Side-chain replacements in a minibinder against a Marinobacter c-type cytochrome

The target is a c-type cytochrome from Marinobacter, or possibly one domain of it.

Target sequence: MRPHCSLKSVSCAILALLSISLSSGCTKTSSPSEEVIEYARSATPENPETAEVYQRSCMACHGSGTSDAPLTGDTNAWQPRMKKGMDTLLNNVVSGTGGMPPYGLCMDCNAAEFQALITFMATPAQI

Starting binder sequence: DEVVREFLDAFLDDPAKRRGFRQILAQGYYDELYESVKRAFAKHLGQEELTPEQEEAFRERFEELAEELQ

In silico complex, binder last:
Amino acid sequence: MRPHCSLKSVSCAILALLSISLSSGCTKTSSPSEEVIEYARSATPENPETAEVYQRSCMACHGSGTSDAPLTGDTNAWQPRMKKGMDTLLNNVVSGTGGMPPYGLCMDCNAAEFQALITFMATPAQI
Amino acid sequence: DEVVREFLDAFLDDPAKRRGFRQILAQGYYDELYESVKRAFAKHLGQEELTPEQEEAFRERFEELAEELQ
Repeated sequence: MRPHCSLKSVSCAILALLSISLSSGCTKTSSPSEEVIEYARSATPENPETAEVYQRSCMACHGSGTSDAPLTGDTNAWQPRMKKGMDTLLNNVVSGTGGMPPYGLCMDCNAAEFQALITFMATPAQI
Repeated sequence: DEVVREFLDAFLDDPAKRRGFRQILAQGYYDELYESVKRAFAKHLGQEELTPEQEEAFRERFEELAEELQ
């Protein structure tokens, strides 16, 4: 009589915790309208010096909404930010916040220039 | 050459600019940082653009600084 060795170890119970990430976020963030989106793609400041900086440093993100950037002219996105106060917004630009790099990639900008840019972007879309 | 180094040392004497410079490099925005700091240097000289000789000197020192701060 010969015992047979079973080579099969019992499989670990596969805890298939199907983490159904149903992120039912009840966020109140409304999507910008098509008119606001189109405005943001083409809007530029009237001041030529502010426009030059906006176009080279800001527009890539704030004109498209890339990296969760608030769209230029989107009051629903900008109003909560403006409530924090200009000094807080300027500090956030300098330090970089979320997907925005430090200084918004404008290391040659001063506080007055950043304030002009923020004021432009927070101004409601002209539809 | 020495003018470029003196400018960059004074520019990065501000801790916020030094930190921002390092973070921008770490995020992979080397070319954008280079152009922005070059504009700041041209403004410091009272010029719209650097001459080719000035730009070469600036590039050499900027590259050294970027390596040092990474």

All structures and effects on binding described here come from computation, and none has been observed experimentally.

The first mutant combines Q27F and R39Y in the binder and ranks far lower than the starting design, which remains the running best. Phe27 rests against target Pro101, as the glutamine did. Tyr39 stays against target Arg56 and hydrogen-bonds to target Glu52, but it gives up the salt bridge between Arg39 and target Asp108. Binder Ser36 also loses its hydrogen bond to that carboxylate. Weaker pairing with the aspartate is a plausible cause, although the replacements cannot be judged separately.

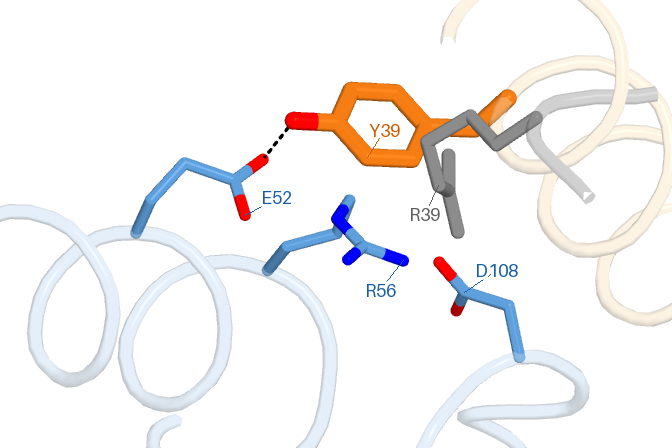
R39Y is shown with target Glu52, Arg56 and Asp108; in close-ups, the old side chain is gray, the new one orange and the target residues blue. Only one of the repeated predictions is pictured each time, with dashes for its possible hydrogen bonds; the description keeps to bonds found in a majority of the models.

Q23W with L33A is predicted to diminish binding severely. In the running best, binder Gln23 lies against target Pro102 and binder Leu33 against target Met107. The mutant cannot be placed reliably on the target, so its contacts are unknown. Tryptophan may crowd the proline, or alanine may leave too little nonpolar surface around the methionine.

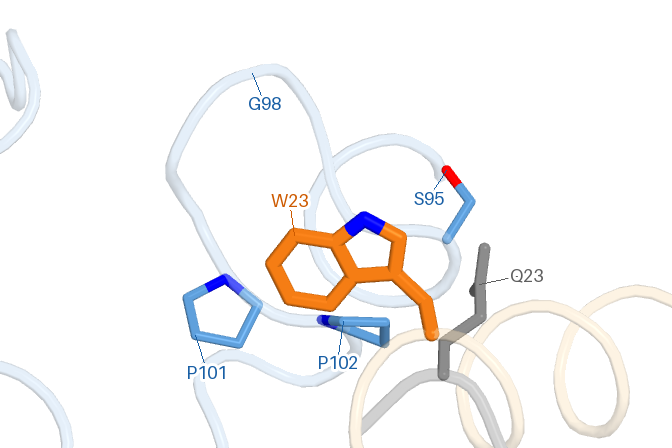
Q23W is shown with target Ser95, Gly98, Pro101 and Pro102.

The F11N and R39H mutant ranks far below the running best. Phe11, in the binder's first helix, contacts target Met107, whereas the small, polar Asn11 has no lasting contact. His39 still meets target Arg56 but forms no salt bridge with target Asp108. Binder Lys17 and Phe21 gain contacts with the methionine, apparently too little to offset these losses.

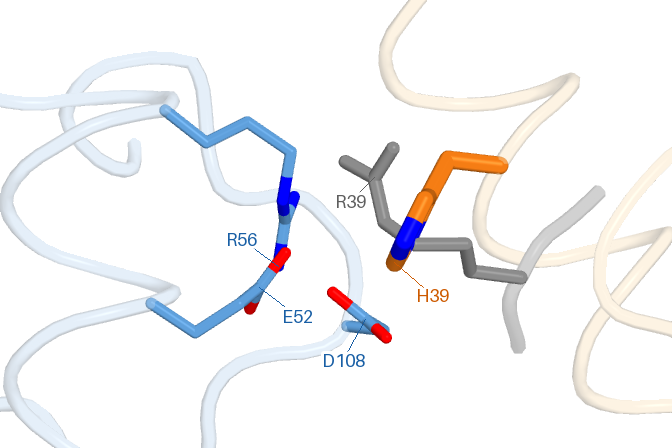
R39H is shown with target Glu52, Arg56 and Asp108.

Pairing R19E with R39L greatly diminishes predicted binding. Binder Arg19 only grazes target Ser95, and Glu19 makes no persistent contact. Leu39 lies against target Arg56 without the like-charge pairing of the original arginine, but it cannot form a salt bridge with target Asp108. Binder Lys43 now brings its own positive charge near target Arg56, and binder Ile24 loses target Met107. The aspartate pairing may be worth more than relief from repulsion at position 39.

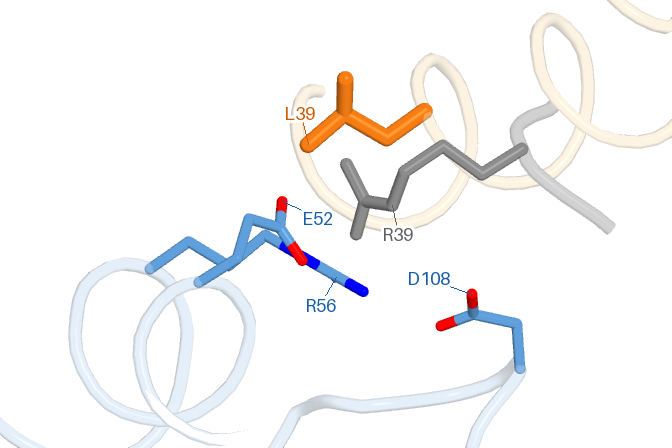
R39L is shown with target Glu52, Arg56 and Asp108.

With A16P and G20L, both in the second helix, the binder ranks far lower. Ala16 originally brushes target Val94 and Tyr103, and Gly20 brushes target Pro102 and Tyr103. No dependable bound arrangement emerges for the mutant. Glycine may let the helix approach the target loop more closely than leucine allows, and proline could also disturb the helix backbone.

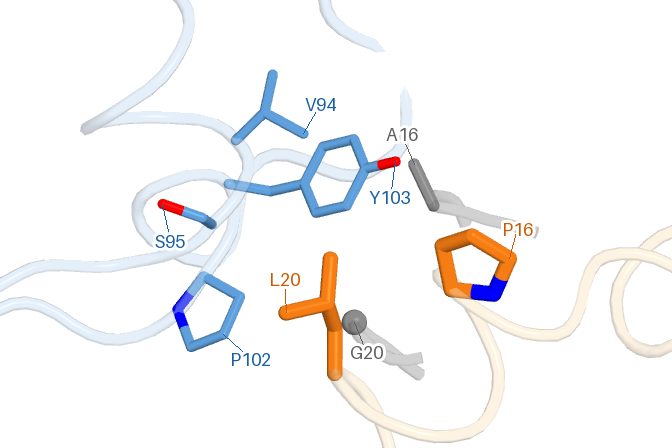
G20L and A16P are shown with target Val94, Ser95, Pro102 and Tyr103.

Q27M together with Y30R is predicted to boost binding, and both replacements are carried forward. Met27 keeps the contact with target Pro101, and its flexible, nonpolar side chain may suit the proline ring better than an amide does. Position 30 has no regular target contact before or after, though an indirect contribution is possible. Binder Ser36 and Val37 gain contact with target Met107. Ser36 also loses its hydrogen bond to the side chain of target Asp108, so that bond alone does not appear essential.

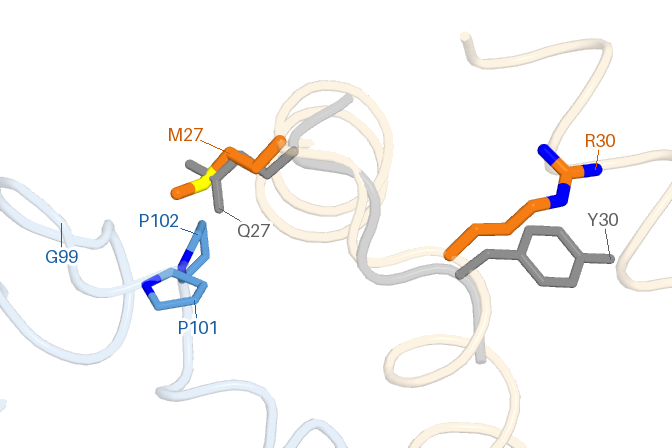
Q27M and Y30R are shown with target Gly99, Pro101 and Pro102.

The mutant bearing L33G and K43H ranks far lower than the new running best. Before replacement, binder Leu33 only skims target Met107, while binder Lys43 hydrogen-bonds to the backbone of target Asp108 and forms salt bridges with target Asp108 and Glu113. The mutant's position on the target is uncertain. Histidine, shorter and mostly neutral, is probably a poor partner for these acids, and glycine may destabilize the third helix.

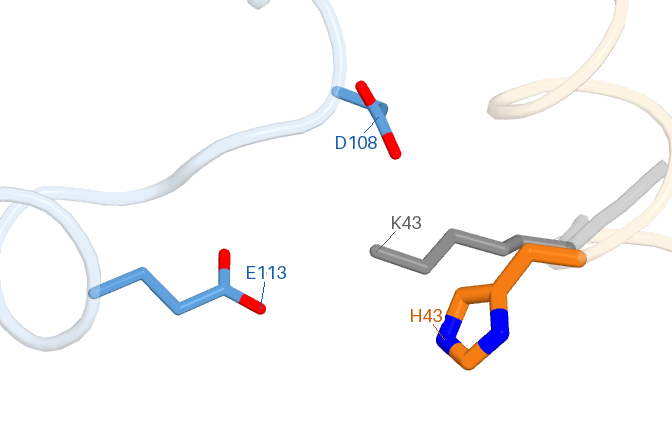
K43H is shown with target Asp108 and Glu113, with the mutant superimposed on the earlier design's pose.

A large drop in predicted binding follows G20Y and Y29I. Tyr29, in a binder loop, normally covers target Pro101 and Leu105, and binder Gly20 sits just within reach of target Pro102 and Tyr103. The mutant yields no trustworthy complex. As with leucine, a bulky residue at position 20 may not fit, but loss of the aromatic ring at position 29 could matter as well.

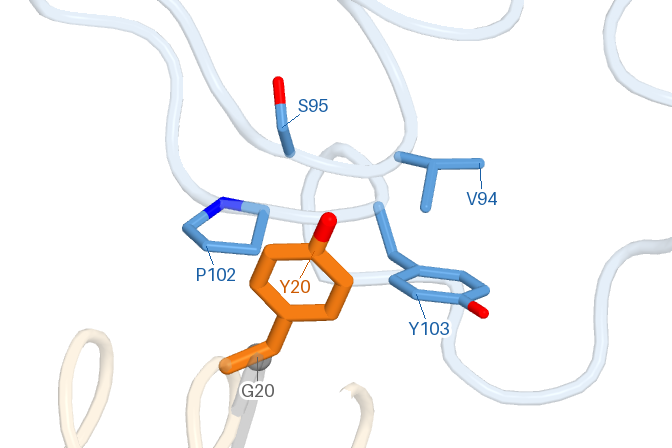
G20Y is shown with target Val94, Ser95, Pro102 and Tyr103.

Introducing D13A and L65A gives a mutant that ranks higher and becomes the running best. Neither position, in the first and fourth helices respectively, holds a contact with the target before or after. Elsewhere, binder Ser36 gains hydrogen bonds to the backbone and side chain of target Asp108, and binder Arg39 makes its salt bridge to that residue, while binder Ser36 and Val37 no longer press on target Met107. A small shift of the helices is conceivable, but direct contacts of the replaced residues do not explain the gain.

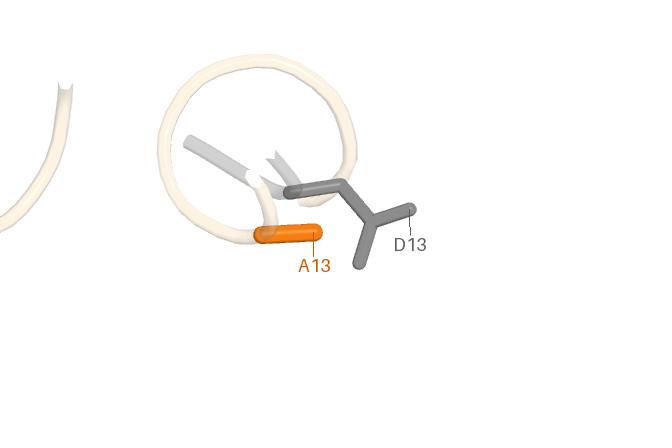
D13A is shown, with no target residue near enough to be drawn.

F11Y plus G20A is predicted to diminish binding. Tyr11 preserves the contact with target Met107 and adds a hydrogen bond to its backbone. Ala20 sits firmly against target Pro102, Tyr103 and Met107, which glycine only brushed, while binder Lys17 loses the methionine. The added contacts do not account for the decline. Even a methyl group may crowd position 20, or the tyrosine hydroxyl may be costly to bury.

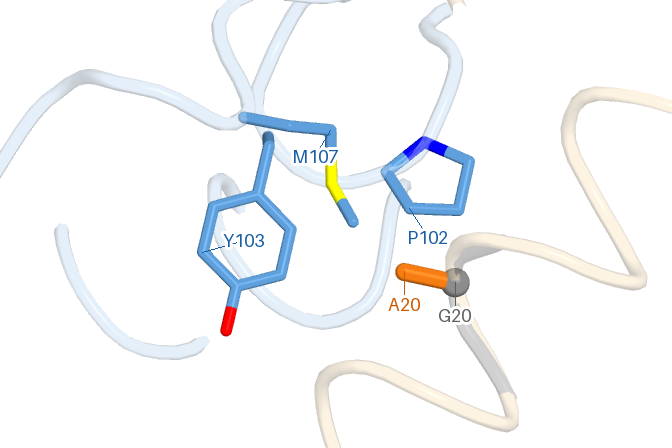
G20A is shown with target Pro102, Tyr103 and Met107.

Combining K17W with I24M puts the binder far lower in the ranking. In the running best, binder Lys17 lies along target Met107, and binder Ile24 fits among target Pro102, Leu105 and Met107. The mutant's binding mode is unresolved. Methionine is also nonpolar but may not reproduce the compact, branched shape of isoleucine, and tryptophan may be too large for position 17.

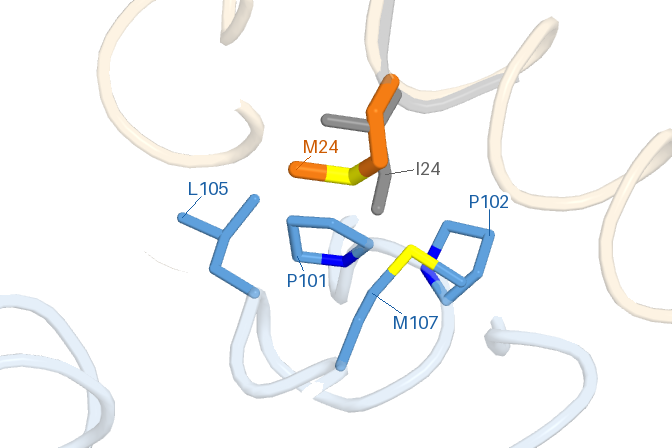
I24M is shown with target Pro101, Pro102, Leu105 and Met107, with the mutant superimposed on the earlier design's pose.

When I24M is paired instead with R39Q, predicted binding again falls steeply, and the modelled complex is too uncertain to interpret. Neutral glutamine cannot replace the salt bridge from binder Arg39 to target Asp108. The shared outcome casts suspicion on Met24, but in each mutant the accompanying replacement could explain the loss.

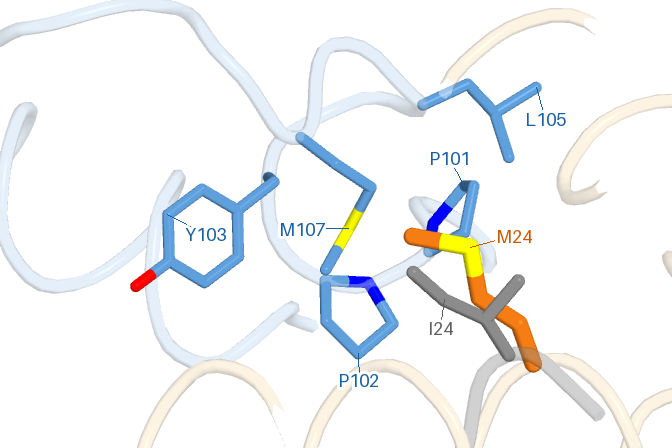
I24M is shown with target Pro101, Pro102, Tyr103, Leu105 and Met107.

The third-helix replacements E32R and A40P produce a mutant that ranks far lower. Arg32 retains the contact with target Leu105 and adds a hydrogen bond to the backbone of target Arg56. Pro40 touches target Asp108, as alanine did, but binder Ser36 loses its hydrogen bonds to that aspartate and binder Arg39 no longer rests against it. Proline lacks the backbone amide hydrogen that a helix uses, so it may distort the segment facing the aspartate.

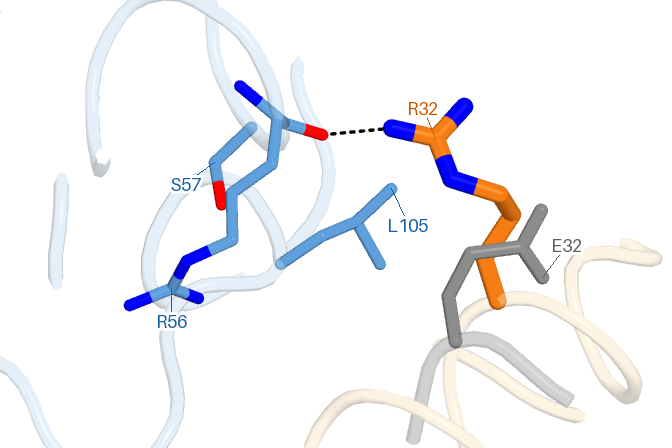
E32R is shown with target Arg56, Ser57 and Leu105.

R39D and K43H together are predicted to diminish binding sharply. Binder Arg39 and Lys43 each form a salt bridge with target Asp108 in the running best. In the mutant, Asp39 merely grazes target Arg56, His43 has no stable contact, and binder Ser36 no longer hydrogen-bonds to the aspartate. An acid at position 39 might seem a natural match for the target arginine, but the result suggests that positive charge facing target Asp108 matters more.

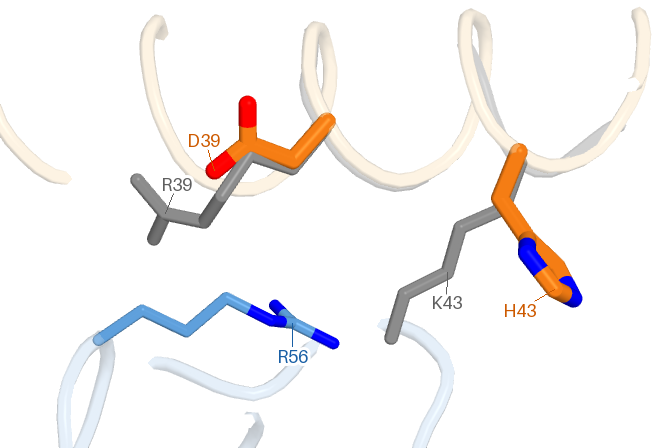
R39D and K43H are shown with target Arg56, with the earlier binder superimposed on the new pose.

The Q23K and E64R mutant ranks lower than the running best. Lys23 stays against target Pro102 and adds a hydrogen bond to the backbone of target Ser95, while position 64 remains out of contact. At target Asp108, however, the salt bridge from binder Arg39 disappears, as do the hydrogen bonds from binder Ser36 and Lys43 to its backbone. These losses may outweigh the new bond.

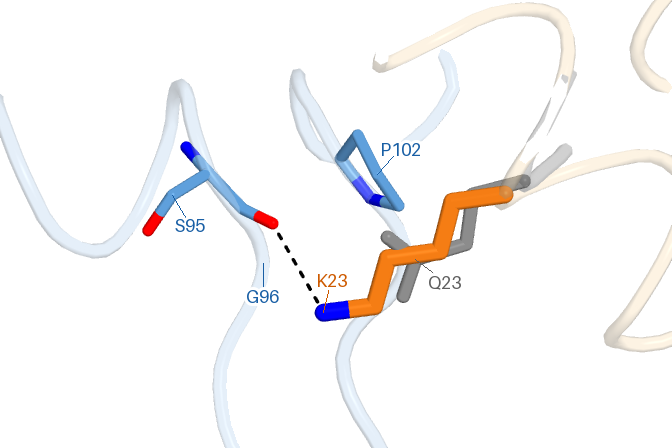
Q23K is shown with target Ser95, Gly96 and Pro102.

Predicted binding is greatly diminished with Y29I and A40K. Ile29 still contacts target Pro101 and Leu105, and Lys40 still contacts target Asp108, without forming a salt bridge. Binder Lys43 loses its hydrogen bond to the aspartate backbone, a small change that hardly explains so large a decline. Isoleucine may cover the proline less well than a flat ring does, or lysine may crowd a site suited to alanine.

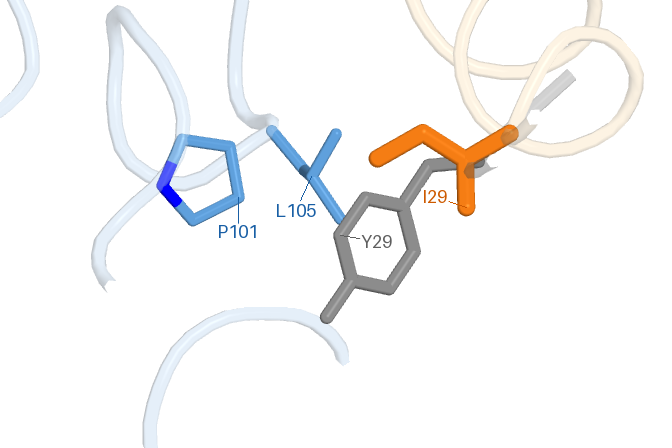
Y29I is shown with target Pro101 and Leu105.

Q23V with R61L is predicted to boost binding, and the pair joins the running best. Val23 takes over the contact with target Pro102, and binder Arg19 gains a hydrogen bond to the backbone of target Ser95. A compact nonpolar side chain may suit this proline, consistent with the lower ranks of the mutants containing the larger Trp23 or Lys23. Position 61, in the fourth helix, has no sustained target contact in either form, but it may share the credit through an effect on the fold.

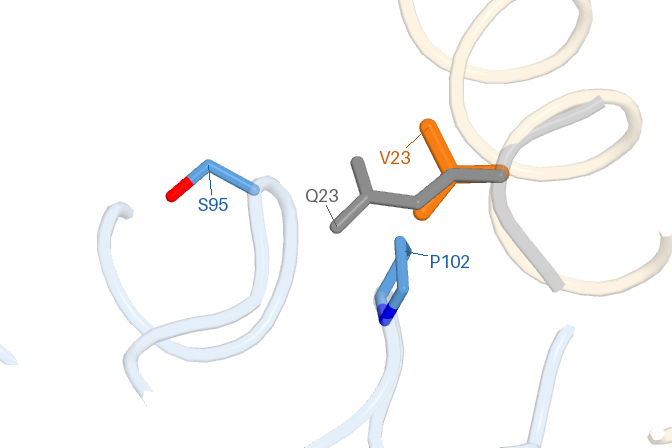
Q23V is shown with target Ser95 and Pro102.

Adding A16V and Y29R lowers the binder's rank. Val16 meets target Tyr103 more fully than alanine did, but Arg29 makes only glancing contact with target Pro101 and Leu105, which tyrosine covered. Binder Lys17, Ile24 and Leu33 also lose their hold on target Met107. Poorer coverage of this nonpolar loop is a likely explanation.

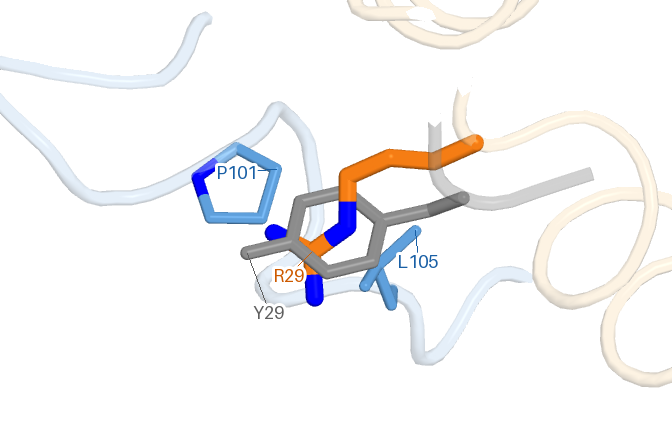
Y29R is shown with target Pro101 and Leu105.

The K17F and V37D mutant ranks far lower than the running best. Phe17 contacts target Tyr103, whereas lysine lay against target Met107. Asp37 brings a carboxylate to the edge of that methionine, in place of a valine with no consistent contact. Target Asp108 loses its hydrogen bonds from binder Ser36 and its salt bridge with binder Arg39. An added negative charge may be poorly tolerated beside this nonpolar and acidic stretch, although Phe17 could also contribute.

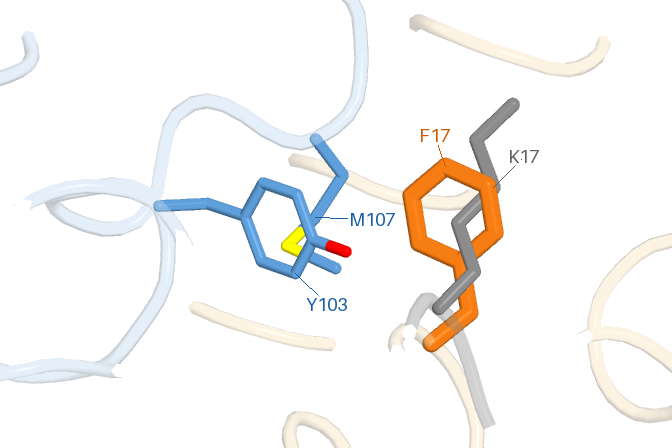
K17F is shown with target Tyr103 and Met107.

The best design overall carries D13A, Q23V, Q27M, Y30R, R61L and L65A. It ranks far higher than the starting design, and its interface is predicted with confidence.

Final binder sequence: DEVVREFLDAFLADPAKRRGFRVILAMGYRDELYESVKRAFAKHLGQEELTPEQEEAFRELFEEAAEELQ

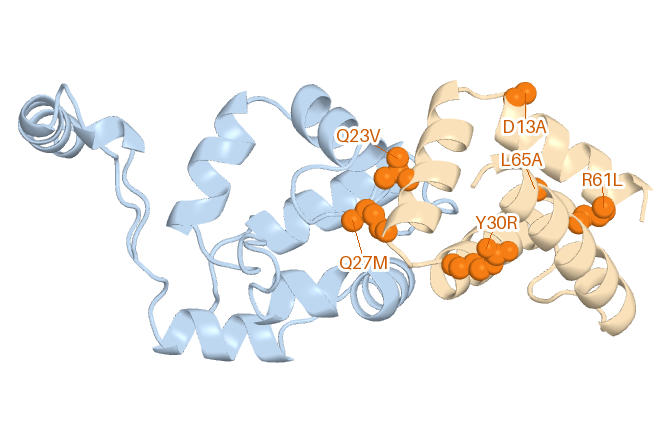
The whole final complex is shown with the target in pale blue, the binder in pale orange and the side chains that differ from the start as orange spheres.

The predictions favor a binder that covers target Pro101, Pro102, Leu105 and Met107 with closely fitting nonpolar surface. On the binder, this means a compact Val23 and a flexible Met27 against the prolines, a branched Ile24 at the center, an aromatic Tyr29 at the edge, and Phe11, Lys17 and Leu33 around the methionine. They also favor hydrogen-bond donors and positive charge around target Asp108, supplied by binder Ser36, Arg39 and Lys43, with the lysine also reaching target Glu113. Binder Arg19 adds a hydrogen bond to the backbone of target Ser95, and binder positions 20 and 40 appear best left as glycine and alanine.

Because replacements come in pairs, each single-position preference remains an inference. The predictions disfavor removing the binder's positive charge at position 39 or 43, enlarging position 20, shrinking position 33, replacing the ring at position 29, and introducing an acid at position 37 or a proline or lysine at position 40. They also disfavor gaining a peripheral hydrogen bond at the expense of the contacts around target Met107 and Asp108.